# Fitting a minibinder to a tetratricopeptide repeat protein

The helical site on this tetratricopeptide repeat protein mixes nonpolar side chains with acidic, basic and neutral polar ones. A binder, here a 79-residue minibinder, has to cover greasy surface without stranding the polar groups beside it.

Target sequence: MRHWQRTIEQGNRCFVTGALIDAREHYLHALALAQVLLERWGDADEAVMAFVISHHNLADLHLQLEQPEETAEYLCACHERLLRVSADQKLPLALRQAAQHHSRRTYVELLSFIGEHGAYPRTERLLKGPPNAEVRPEFLAPPPSLRYH

Starting binder: MDISEFIKFFGLSDELKREIELLIIELERLFLVLQESEKDYKFLIIYRPGAGDTKKRLLKNFIKLVKKLIELLREAEKK

Every structure and outcome here comes from calculation, not measurement. Each round mutates the baseline, the best binder so far.

## 1. I25Y+L27D

Binder I25 rests on target L111, while L27, also in helix 2, has no stable target contact. What does I25Y+L27D do?

Prediction: The pair is strongly disfavored, and the binder cannot be placed reliably. Aspartate may destabilize helix 2, but this round does not separate the mutations.

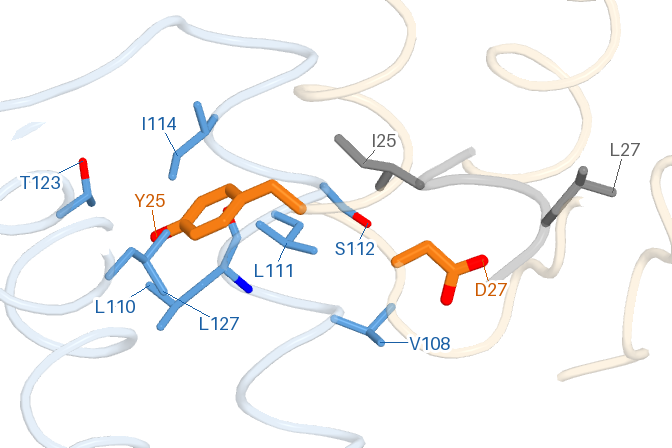
I25Y+L27D overlaid on the baseline pose near target V108 and L111, with old side chains gray, new ones orange and target residues blue. Throughout, dashed lines are the polar contacts of just the one model drawn; some don't hold up in repeat predictions, and the text doesn't count them.

## 2. I25V+F43T

Binder I25 touches target L111, and F43 in helix 3 meets target W4, E46, M49 and I53. How do smaller side chains fare?

Prediction: The effect is about neutral. The binder shifts, V25 loses its contact and T43 keeps only M49. New packing by binder L44 and R48 may compensate.

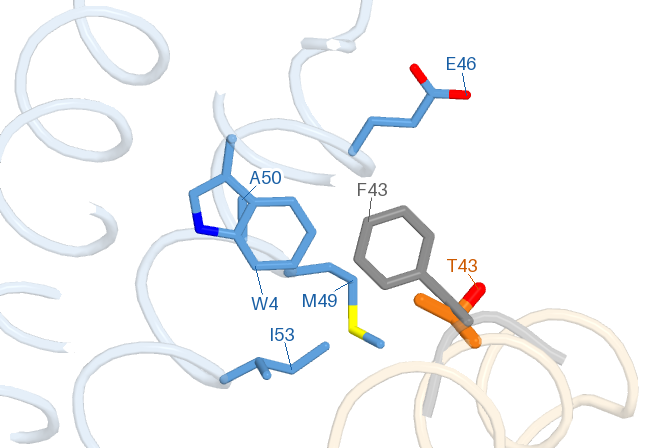
F43T beside target W4, M49 and I53.

## 3. R29L+K39E+R48L

Binder R29 touches target V108, K39 pairs with target D43, and loop residue R48 hydrogen-bonds to target H56 and forms salt bridges with D60 and E109. What follows from replacing these positive charges?

Prediction: The calculation disfavors it. L29 finds target Y107, F139 and L140, but E39 has no partner and L48 merely rests on H56. The lost salt bridges probably outweigh the added packing.

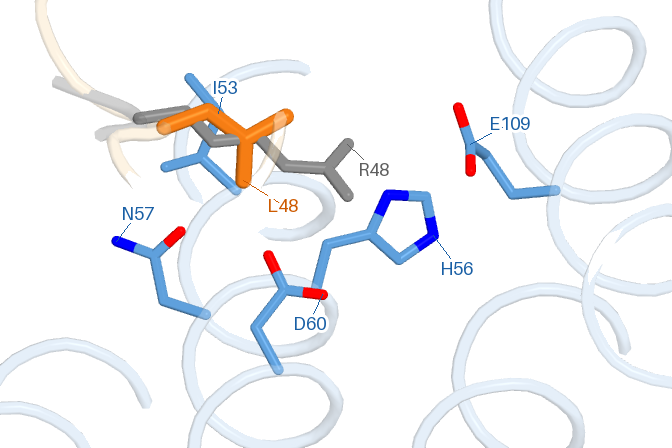
R48L beside target H56, D60 and E109.

## 4. K39R

Binder K39 in helix 3 forms a salt bridge with target D43. What changes with arginine?

Prediction: The design stays level with the baseline, still the starting sequence. In a shifted pose, R39 pairs with target D43 and E46. Competition from water may limit the added bridge's value.

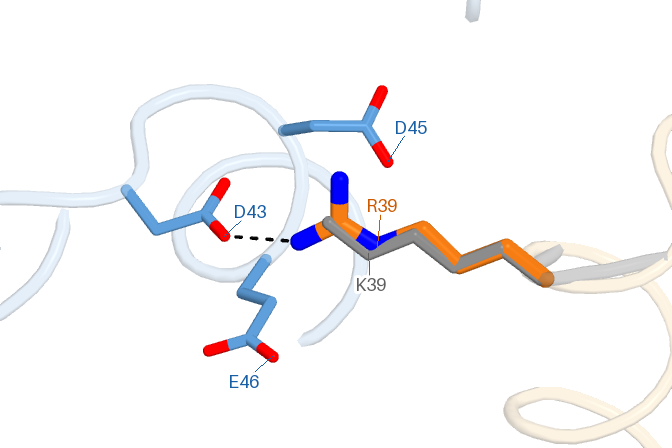
K39R beside target D43, D45 and E46.

## 5. F43K+T54S

Binder F43 lies against target W4, E46, M49 and I53, while T54 in helix 4 has no regular partner. How does this pair compare?

Prediction: It is favored and becomes the baseline. The binder repositions, K43 keeps only M49, and S54 hydrogen-bonds to target E109. That hydroxyl–carboxylate bond may contribute, although neither mutation is tested alone.

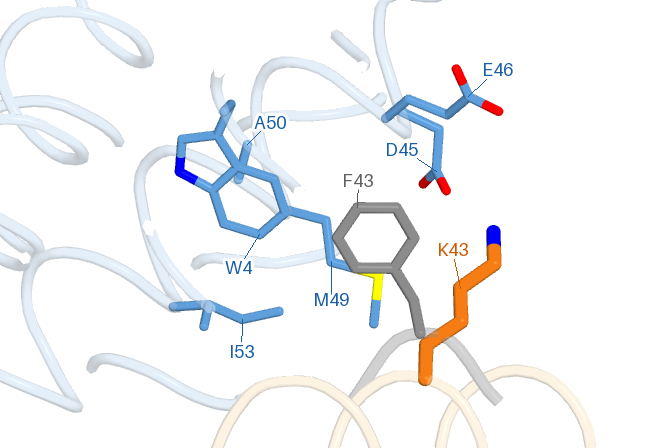
F43K beside target W4, E46 and M49.

## 6. Y47N

Binder Y47 in helix 3 contacts target W4, Q5, I8, E9 and I53, hydrogen-bonding to Q5 and, through backbone, to N12 and N57. What does asparagine do here?

Prediction: The predicted effect is negative. N47 retains only the backbone bond to N12, and the pose moves. Asparagine is probably too small to cover the surface beneath the ring.

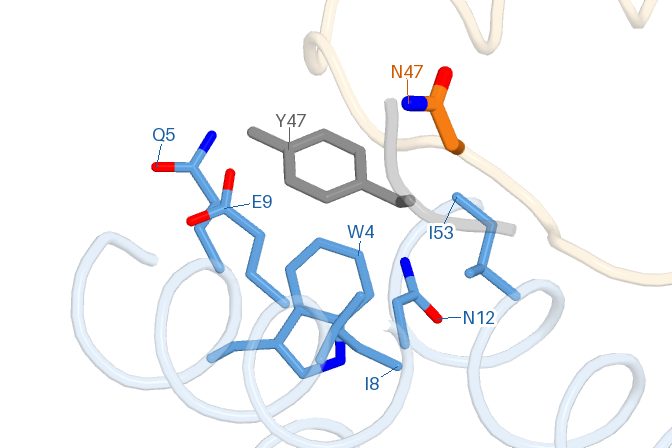
Y47N among target W4, Q5, I8 and N12.

## 7. L22Q

In the current pose, binder L22 in helix 2 has no lasting target contact. What does a polar replacement bring?

Prediction: Essentially no change. Q22 also finds no partner, which likely explains the indifference.

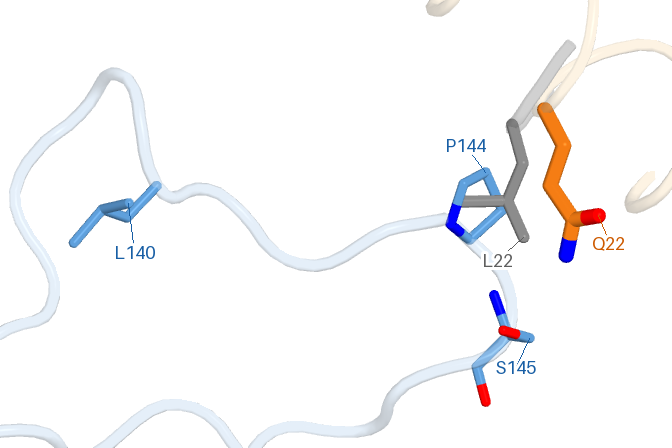
L22Q with target L140, P144 and S145.

## 8. R29M

Binder R29 in helix 2 now leans on target Y107. How does uncharged methionine compare?

Prediction: The calculation has no clear preference. M29 touches target R104 and Y107, suggesting that a long flexible chain serves here with or without charge.

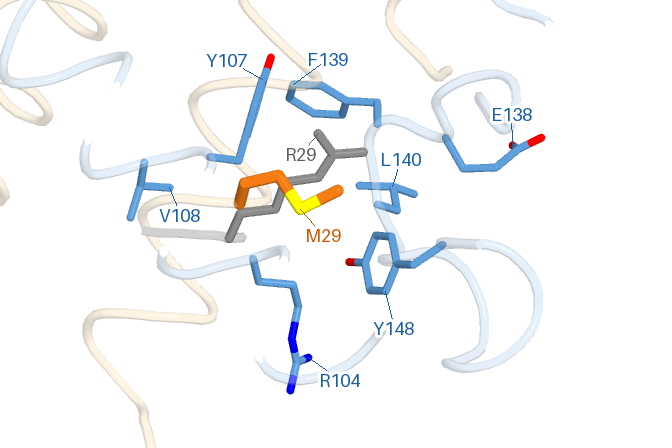
R29M beside target R104 and Y107.

## 9. L30A+D40N+L58Y

Binder L30 (helix 2) and L58 (helix 4) both touch target V108, while binder D40 sits near the like-charged target D45. What is the net effect?

Prediction: Negative. Y58 keeps V108, reaches target S112 and hydrogen-bonds to E109, but A30 and N40 make no contact. The pose shifts, and binder V33 leaves target R104 and R105. Lost packing may outweigh the new bond and the relief of repulsion.

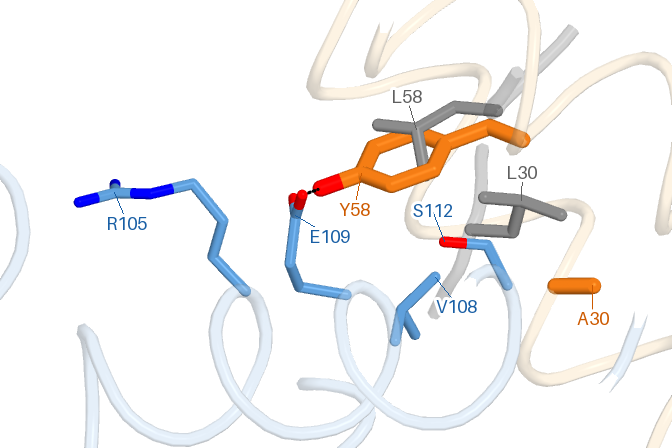
L58Y and L30A around target V108, E109 and S112.

## 10. V33L+I46V

Binder V33 in helix 2 nestles against target R104, R105 and V108, while I46 in helix 3 grazes target N12. How do these conservative swaps fare?

Prediction: They are disfavored. L33 sits on target Y107 and V108 in an altered pose, and binder R29 and L30 lose contacts. Leucine may be too long, though I46V could contribute.

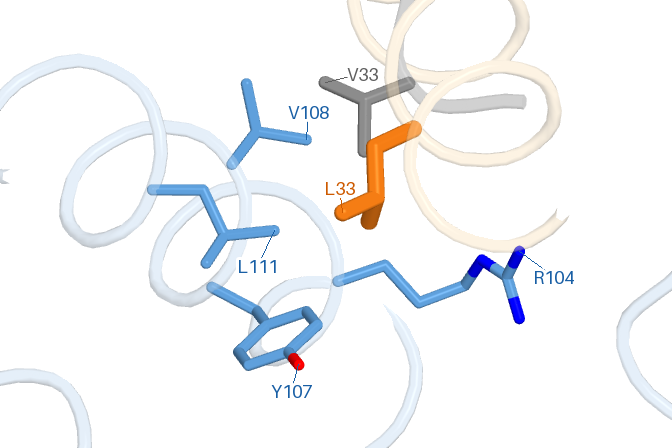
V33L near target R104, Y107 and V108, with the old binder overlaid on the new pose.

## 11. I25Y

Binder I25 has no persistent target contact in this baseline. What does tyrosine alone do?

Prediction: The effect is positive, and I25Y is carried forward. Y25 meets target Y107, binder L30 reaches target L111, and binder K64 bonds to the backbone of target G115. Aromatic packing plausibly helps seat helix 2. This casts suspicion on L27D in round 1, although that baseline differs.

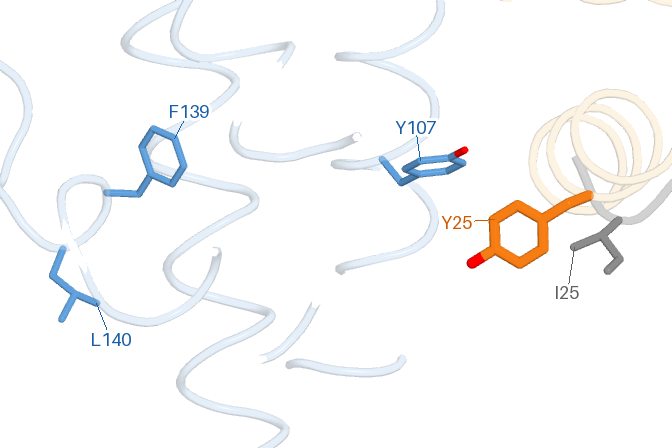
I25Y beside target Y107, F139 and L140.

## 12. V33Q

Binder V33 still contacts target R104, R105 and V108. What happens with glutamine?

Prediction: The calculation strongly disfavors it. Q33 loses R104, and binder N61 loses its hydrogen bond to target S112. A longer, polar chain may fit poorly, but these modest contact changes do not fully explain so large a drop.

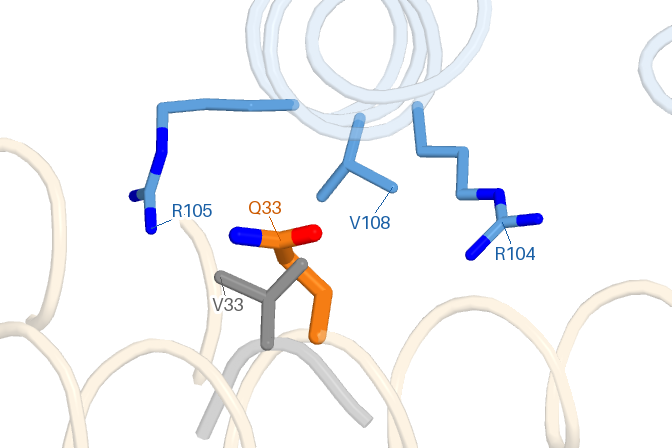
V33Q beside target R104, R105 and V108.

## 13. E26R+V33L+L58R

Binder E26 touches target L111, V33 meets target R104, R105 and V108, and L58 also rests on V108. How does this combination compare?

Prediction: It is disfavored. R26 hydrogen-bonds to target Y107, and R58 pairs with target E109 but approaches the positive R105. L33 loses R104. Repulsion, extra bulk at position 33, or both may be responsible.

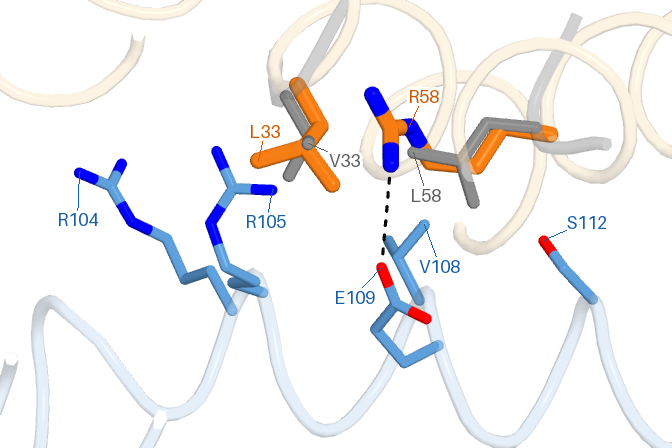
L58R and V33L near target R105, V108 and E109.

## 14. E36A+S54D+R57E

Binder loop residue E36 pairs with target R105. In helix 4, S54 bonds to target E109, and R57 pairs with target D60 while touching E116. What does altering these charges do?

Prediction: The effect is strongly negative, with no dependable pose. Plausibly, alanine forfeits a salt bridge while the new carboxylates face acidic target residues.

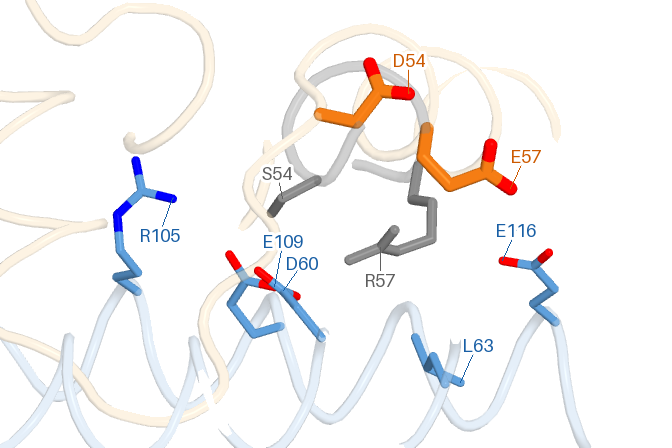
R57E and S54D overlaid on the baseline pose near target D60, E109 and E116.

## 15. L22Q+D40E+N61E

Binder L22 and D40 lack stable partners, while N61 in helix 4 touches and hydrogen-bonds to target S112. What results from changing all three?

Prediction: The set is favored and becomes the baseline. Q22 bonds to the backbone of target L127, E40 remains free, and E61 touches S112 without the hydrogen bond. The new bond may help, but L22Q alone is neutral in round 7, so the cause is unresolved.

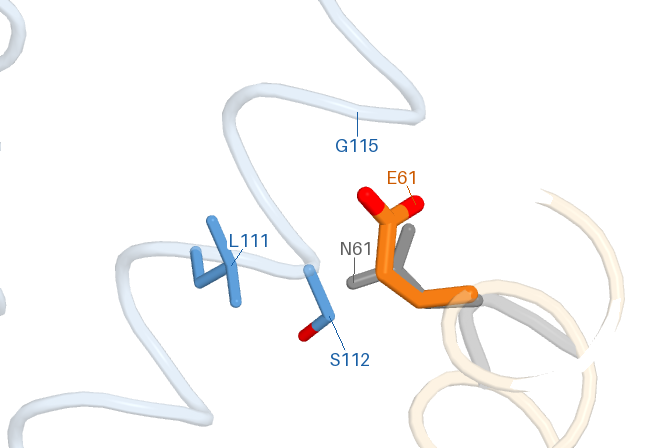
N61E beside target L111, S112 and G115.

## 16. E26Q+V33G+Y47N

Binder E26 rests on target L111, V33 on target R104, R105 and V108, and Y47 on the patch around target W4 and I8. What is the combined effect?

Prediction: Roughly neutral, so the baseline stands. N47 again keeps only its backbone bond to target N12. In a shifted pose, Q26 hydrogen-bonds to target Y107, and binder G33 and E36 make backbone bonds to target R105, perhaps offsetting the lost ring and E36 salt bridge.

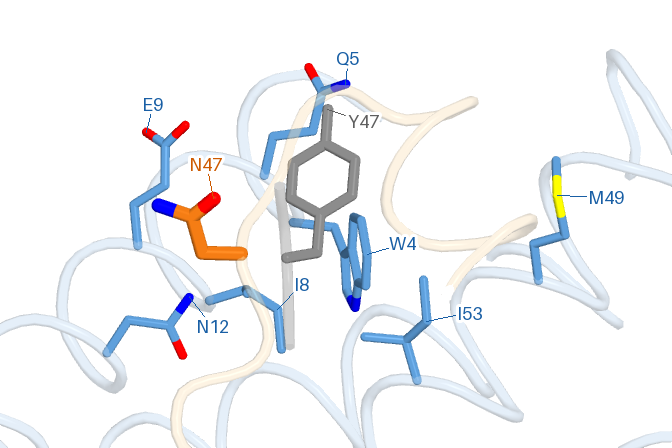
Y47N with target W4, I8, N12 and I53.

## What this target wants

The best design carries L22Q+I25Y+D40E+F43K+T54S+N61E. The calculation strongly favors it over the start and models its interface with confidence.

Final binder: MDISEFIKFFGLSDELKREIEQLIYELERLFLVLQESEKEYKKLIIYRPGAGDSKKRLLKEFIKLVKKLIELLREAEKK

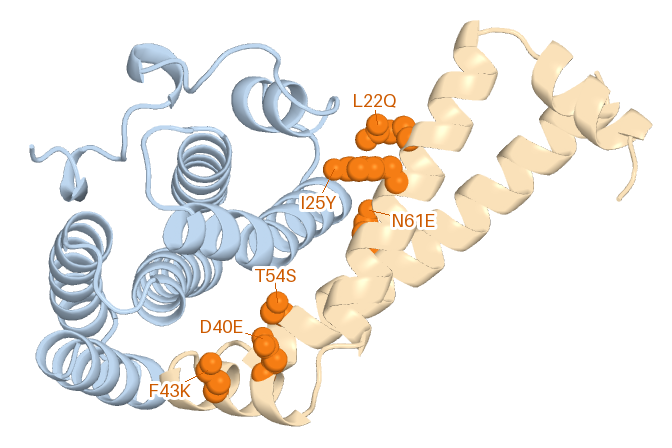
The final complex, with the target pale blue, the binder pale orange and side chains that differ from the start as orange spheres.

The predictions favor nonpolar packing on target Y107, V108 and L111, supplied by binder Y25, L30 and L58, with compact valine at position 33. At the patch around target W4, I8 and I53, they favor a large aromatic at binder position 47, although its loss is tolerated in one rearranged combination. Nearby, binder L44 covers target I53, and P49 covers target F15 and V16.

The favored designs also complement the site's charges: binder R48 and R57 meet target D60, binder R48 and the small hydroxyl of S54 meet target E109, and binder E36 meets target R105. Support for these pairings comes from grouped mutations. Binder positions 29, 39 and 43 appear more permissive.

The predictions argue against longer side chains at binder position 33, acids facing the target's acidic patch, and probably aspartate at binder position 27. An added hydrogen bond or salt bridge does not by itself improve predicted binding, particularly when existing packing is lost.